The target was a lipoyl-binding domain-containing protein from Verrucomicrobiota. Its site combined two strands, and the loop joining them, with neighbouring helices, offering a mixture of charged side chains, hydrophobic patches and backbone groups.

The target sequence was: MASADTTLLFKRSQFATRLPLDCSYNPSHFWARQDKDGMWRVGFTKFATRMLGDMVDHDFEAKPGTAIEPGQILGWVEGFKAISDVYGFCSGAFVGVNSALQNNISLINKKPYADGWLYEARGTLDDKCVDAHGYAAILNQTIDKMLEQQEAQKSADIE

The starting design, a helical minibinder of 89 residues, was: LFELLKEIRRGSGILSIMGQFFDIEGEPDTIEFFEVQREFLRKIRKEKPKNLEEFLKLFNEFVEKAKEKGLNKLLKKFLNMLEFYIKNQ

At the start, the binder's third helix lay along the target from Trp76 to Ile83, its second helix met target Met51 and Leu52, and its fifth rested near target Gln149. Every structure and effect on binding described here was a computed estimate, not a measurement. Each step edited the best design so far, called the incumbent.

The first step made L15M+M81A, and of the two designs, the variant was the better predicted binder. On the second helix, Leu15 had packed against target Met51 and Leu52, whereas the more flexible methionine settled against Ala48 and Met51. On the fifth, alanine gave up most of Met81's contact with target Gln149. Neither edit could be credited alone, and both passed into the new incumbent.

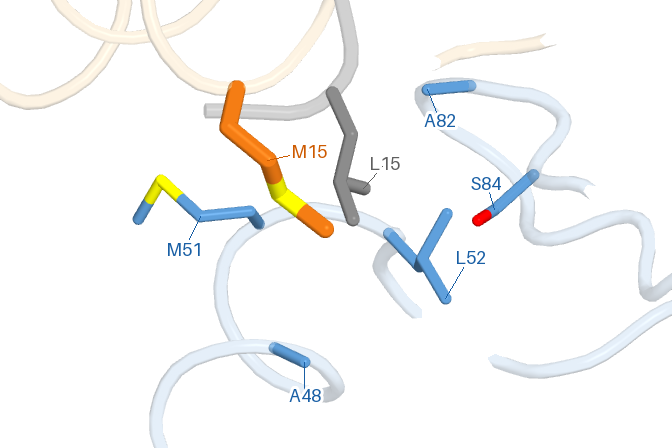
L15M is shown beside target Ala48, Met51 and Leu52, with the old side chain gray, the new one orange and target residues blue. Dashes in these pictures mark polar contacts in a single prediction; the discussion ignores those that don't recur across predictions.

The next edit was R10N, and its computed consequence for complex formation was negligible. Arg10, on the binder's first helix, only grazed target Ser84, Asp85 and Tyr87, and asparagine still grazed Tyr87. So loosely engaged a side chain probably had little to lose. The incumbent stayed.

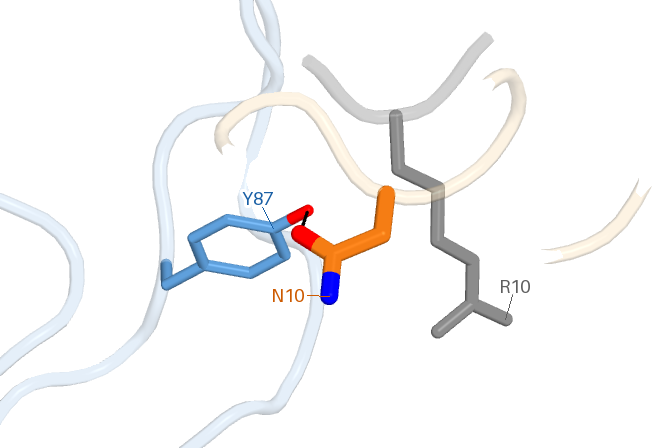
R10N is shown near target Tyr87, with the old binder laid onto the new pose.

As a result of Q20L, predicted affinity held. Glutamine and leucine at this second-helix position both rested against target Gln153. A hydrophobic side chain apparently gained nothing beside that polar partner, and the edit was not kept.

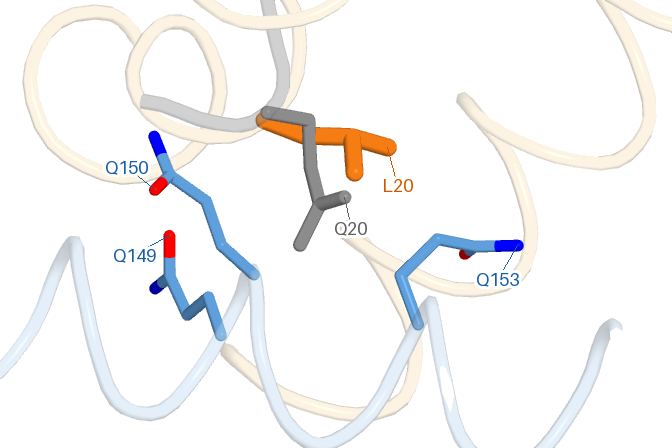
Q20L is shown with target Gln149, Gln150 and Gln153.

For modelled binding, R38D was very harmful. From the third helix, Arg38 had packed against target Glu78 and Phe80, forming a salt bridge to the former and a hydrogen bond to the backbone of the latter. The variant could not be placed reliably on the target and was discarded. Aspartate presumably brought a negative charge toward Glu78 while removing the hydrogen bond donor.

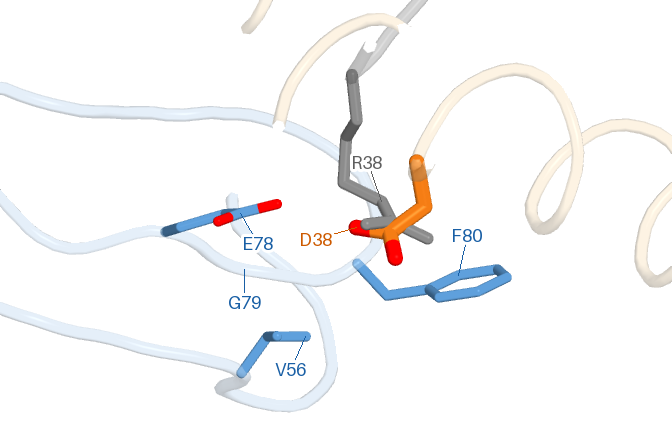
R38D is shown with target Glu78, Gly79 and Phe80.

Under the M18E variant, interaction was expected to be disfavoured. Met18, on the second helix, had made only light contact with target Met51, Lys81 and Ala82, yet with glutamate no dependable binding geometry emerged. Those contacts explained little, although partly burying a charge could have been costly. Methionine was retained.

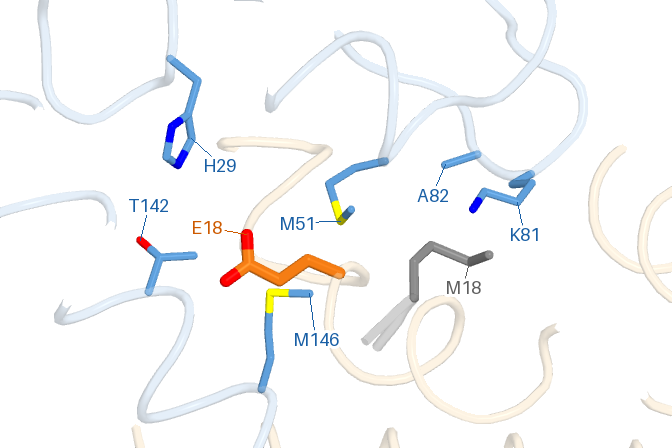
M18E is shown among target Met51, Lys81 and Ala82.

Between the incumbent and the F34P variant, the better predicted binder was by far the incumbent. Binder Phe34 had lain against target Phe80 and Lys81, and the variant's placement was uncertain. Proline removed the aromatic ring and, lacking a backbone amide hydrogen, may also have distorted the third helix. This step could not separate the two effects.

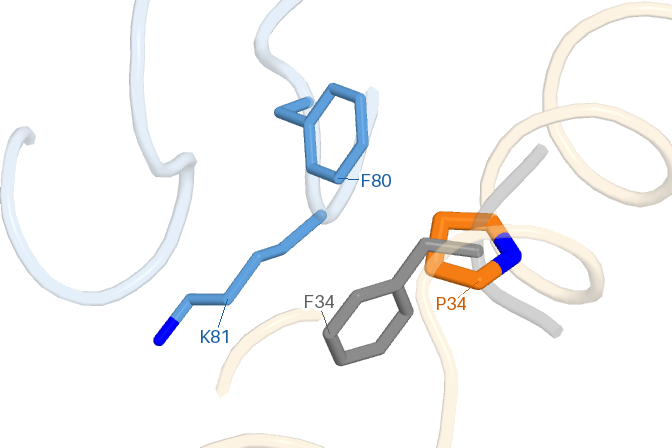
F34P is shown beside target Phe80 and Lys81.

M15W followed, with no appreciable consequence for computed complex formation. Binder Met15 had contacted target Ala48 and Met51, while tryptophan leaned on Ser84 instead. The larger side chain seemed to trade one contact for another of similar worth, and the incumbent kept its methionine.

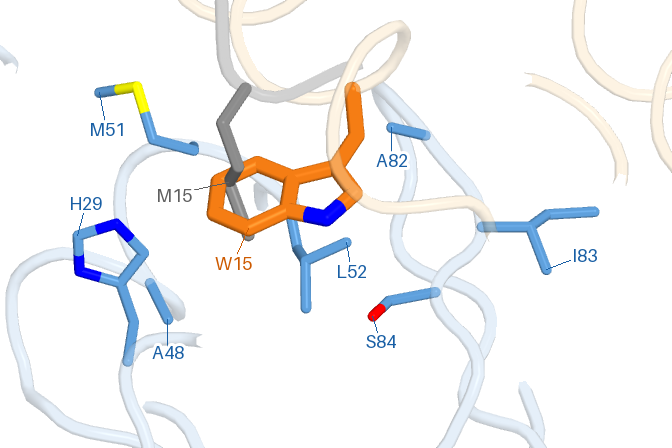
M15W is shown with target Ala48, Met51 and Ser84.

With R38K, predicted affinity increased greatly. Lysine preserved arginine's salt bridge to target Glu78 and its hydrogen bond to the Phe80 backbone, added one to the Gly79 backbone, and extended the packing to Lys81, Ala82 and Ile83. Elsewhere, binder Arg9 gained a salt bridge to target Asp85, while binder Lys77 lost one to target Asp157. Taken with R38D, this suggested that the site needed a positive charge, and that a compact ammonium group fitted the loop better than a broad guanidinium. The variant became the incumbent.

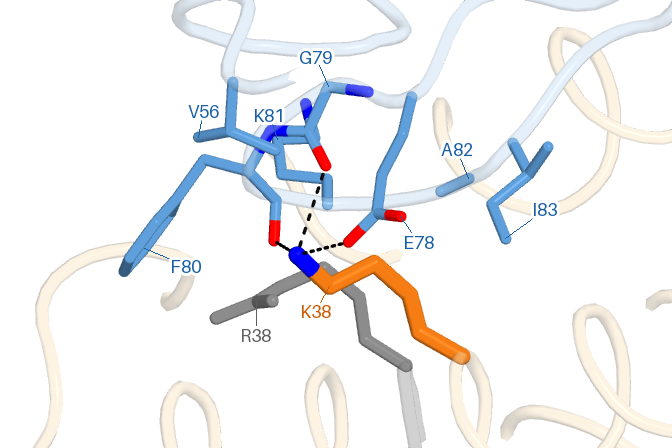
R38K is shown against the target segment from Glu78 to Ile83.

R42S was severely detrimental to modelled binding. One helical turn beyond binder Lys38, Arg42 had also formed a salt bridge with target Glu78 and had packed against Ile83. No trustworthy complex was obtained with serine, which was uncharged and probably too short to serve either partner. Arginine stayed.

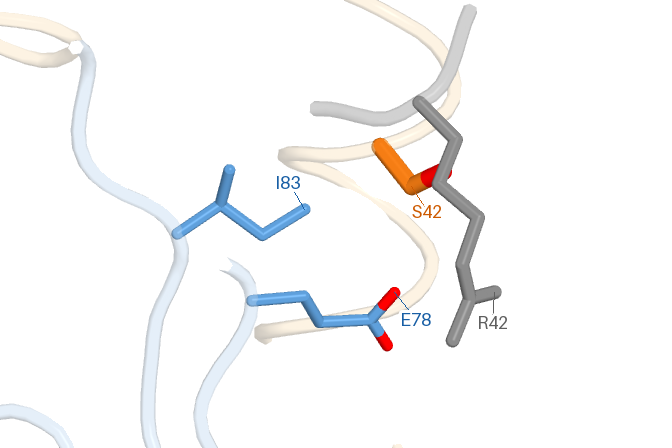
R42S is shown with target Glu78 and Ile83.

Under L41Q, interaction with the target was predicted to be favoured. Leu41, on the third helix, had simply packed against target Ile83. Glutamine maintained that contact and added a hydrogen bond to the same residue's backbone. The likely lesson was that even a hydrophobic residue offers polar main-chain groups to a side chain able to reach them. The edit was carried forward.

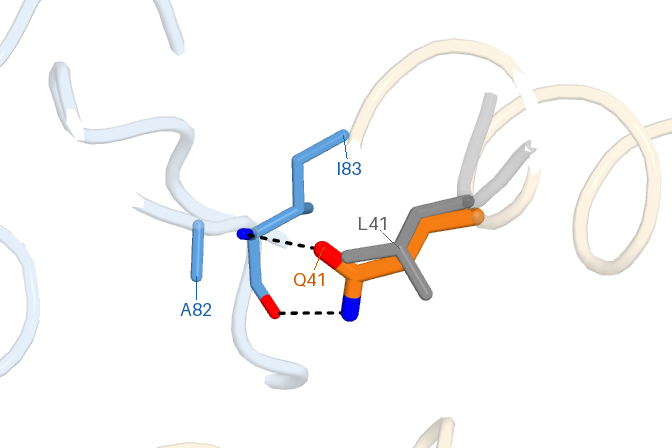
L41Q is shown beside target Ala82 and Ile83.

Of the incumbent and the F34L variant, the incumbent was much the stronger computed binder. Leucine still touched target Phe80 and Lys81, but the surroundings shifted: binder Glu25 lost its salt bridge to Lys81, and binder Met18 its contact there, while binder Phe22 gained one. Since leucine suits helices well, the loss pointed to the ring itself, which may have helped organise the interface around that lysine.

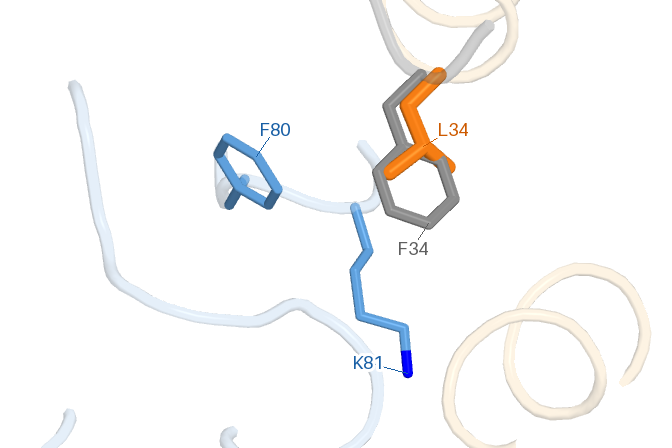
F34L is shown with target Phe80 and Lys81.

The S16H edit made essentially no difference to predicted complex formation. Ser16, on the second helix, had only brushed target Met146, whereas histidine packed against Lys145 and Met146 and hydrogen-bonded to Gln149. Binder Gln20, however, lost its own hydrogen bond to Gln149, so the new contacts may partly have replaced an existing one. The incumbent stood.

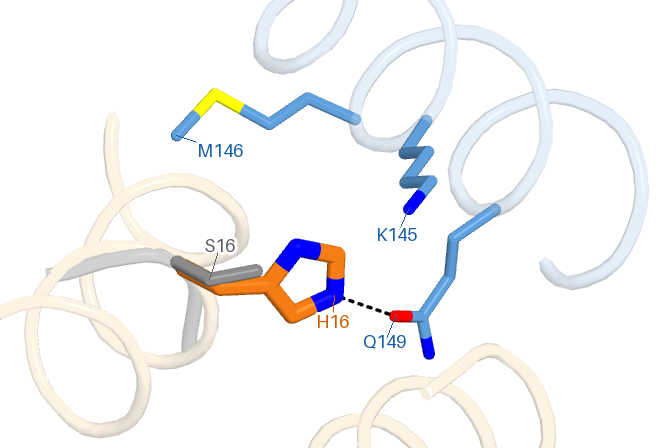
S16H is shown near target Lys145, Met146 and Gln149.

As a result of R9F, computed affinity rose. The edit removed the first helix's salt bridge to target Asp85, and phenylalanine itself scarcely reached target Ile83. The adjacent binder residue, Arg10, now packed against target Ile73 and Asp85 and made a backbone-to-backbone hydrogen bond with Asp85. The benefit therefore seemed indirect, perhaps a closer seating of the helix, and it came although binder Met18 and Gln37 lost contacts with target Lys81. This variant took over as incumbent.

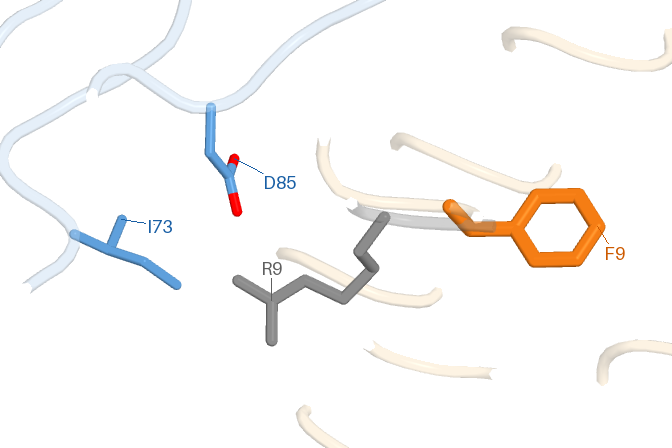
R9F is shown with target Ile73 and Asp85.

For predicted binding, F34N+Q37A was harmful. Asparagine kept Phe34's contact with target Lys81 but not with Phe80, and alanine gave up Gln37's faint contacts with target Lys81 and Ala82. Farther away, binder Gln20 lost its hydrogen bonds to target Met146 and Gln149. The result agreed with a need for the ring at position 34, though the two third-helix edits could not be judged separately. Neither was kept.

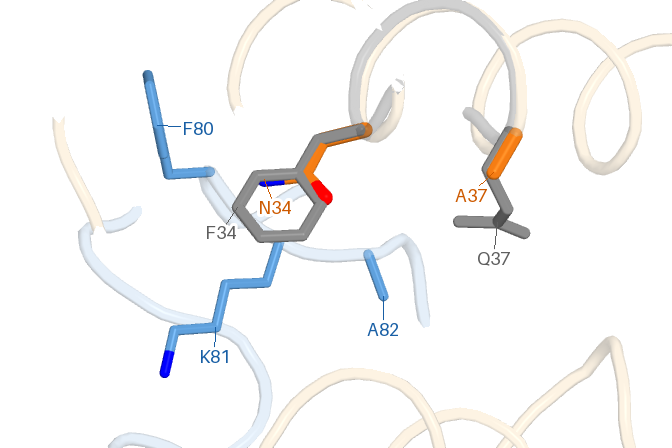
F34N+Q37A is shown beside target Phe80, Lys81 and Ala82.

With Q41V, interaction was modelled as less favourable. Valine still packed against target Ile83 but could not make glutamine's hydrogen bond to its backbone. Both nonpolar residues tried here had thus fallen short of glutamine, strengthening the inference that this bond mattered. The incumbent retained Gln41.

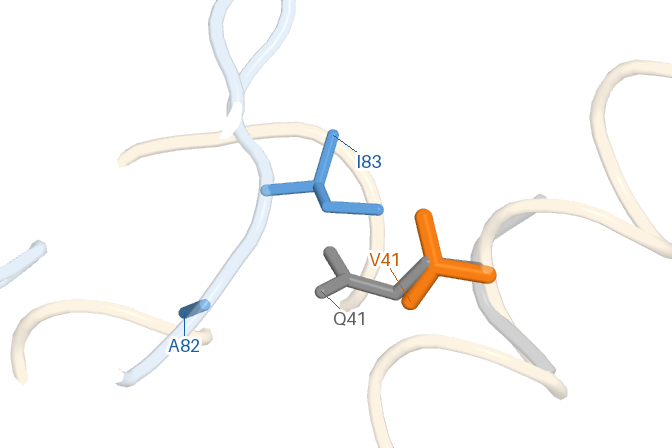
Q41V is shown with target Ala82 and Ile83.

Of the incumbent and the S12A variant, neither was clearly the better predicted binder. Serine and alanine on the second helix both skimmed target Pro27, Ser28 and His29, so the hydroxyl appeared to contribute little. The incumbent was unchanged.

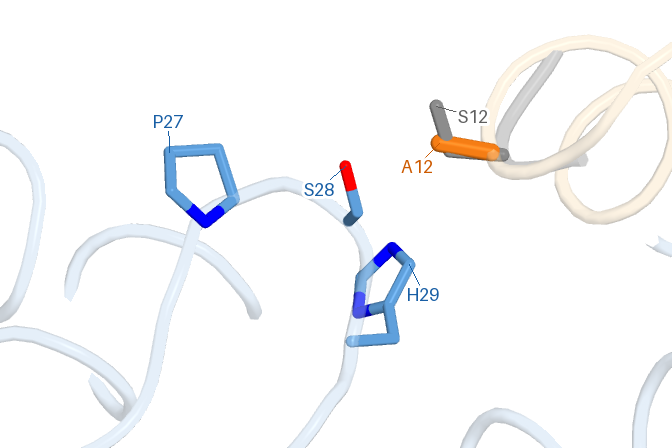
S12A is shown near target Pro27, Ser28 and His29.

The best design overall carried R9F+L15M+R38K+L41Q+M81A. It was predicted to bind far better than the start, through a confidently modelled interface, and its sequence was: LFELLKEIFRGSGIMSIMGQFFDIEGEPDTIEFFEVQKEFQRKIRKEKPKNLEEFLKLFNEFVEKAKEKGLNKLLKKFLNALEFYIKNQ

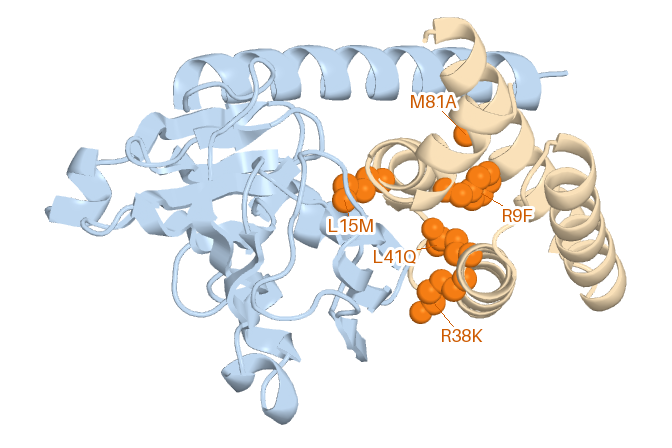
The whole final complex is shown with the target pale blue, the binder pale orange and the side chains that differ from the start as orange spheres.

Above all, the predictions favoured a binder whose third helix matched the target from Glu78 to Ile83. That meant lysine at binder position 38, pairing with Glu78 and the loop backbone, and arginine at 42, sharing the same carboxylate. It also meant phenylalanine at 34, lying against target Phe80 and Lys81, and glutamine at 41, hydrogen-bonding to the backbone of target Ile83. Around this core, the favoured design set Met15 into the hydrophobic patch of target Phe44, Ala48, Met51 and Leu52, although its benefit was seen only together with binder Ala81. Phenylalanine was preferred to arginine at binder position 9, apparently because its neighbour could then pair with the backbone of target Asp85.

The predictions argued against acidic residues at binder positions 18 and 38, serine at 42, a purely nonpolar side chain at 41, and loss of the ring at 34. The edits tried at 10, 12, 16 and 20, and extra bulk at 15, offered no computed advantage.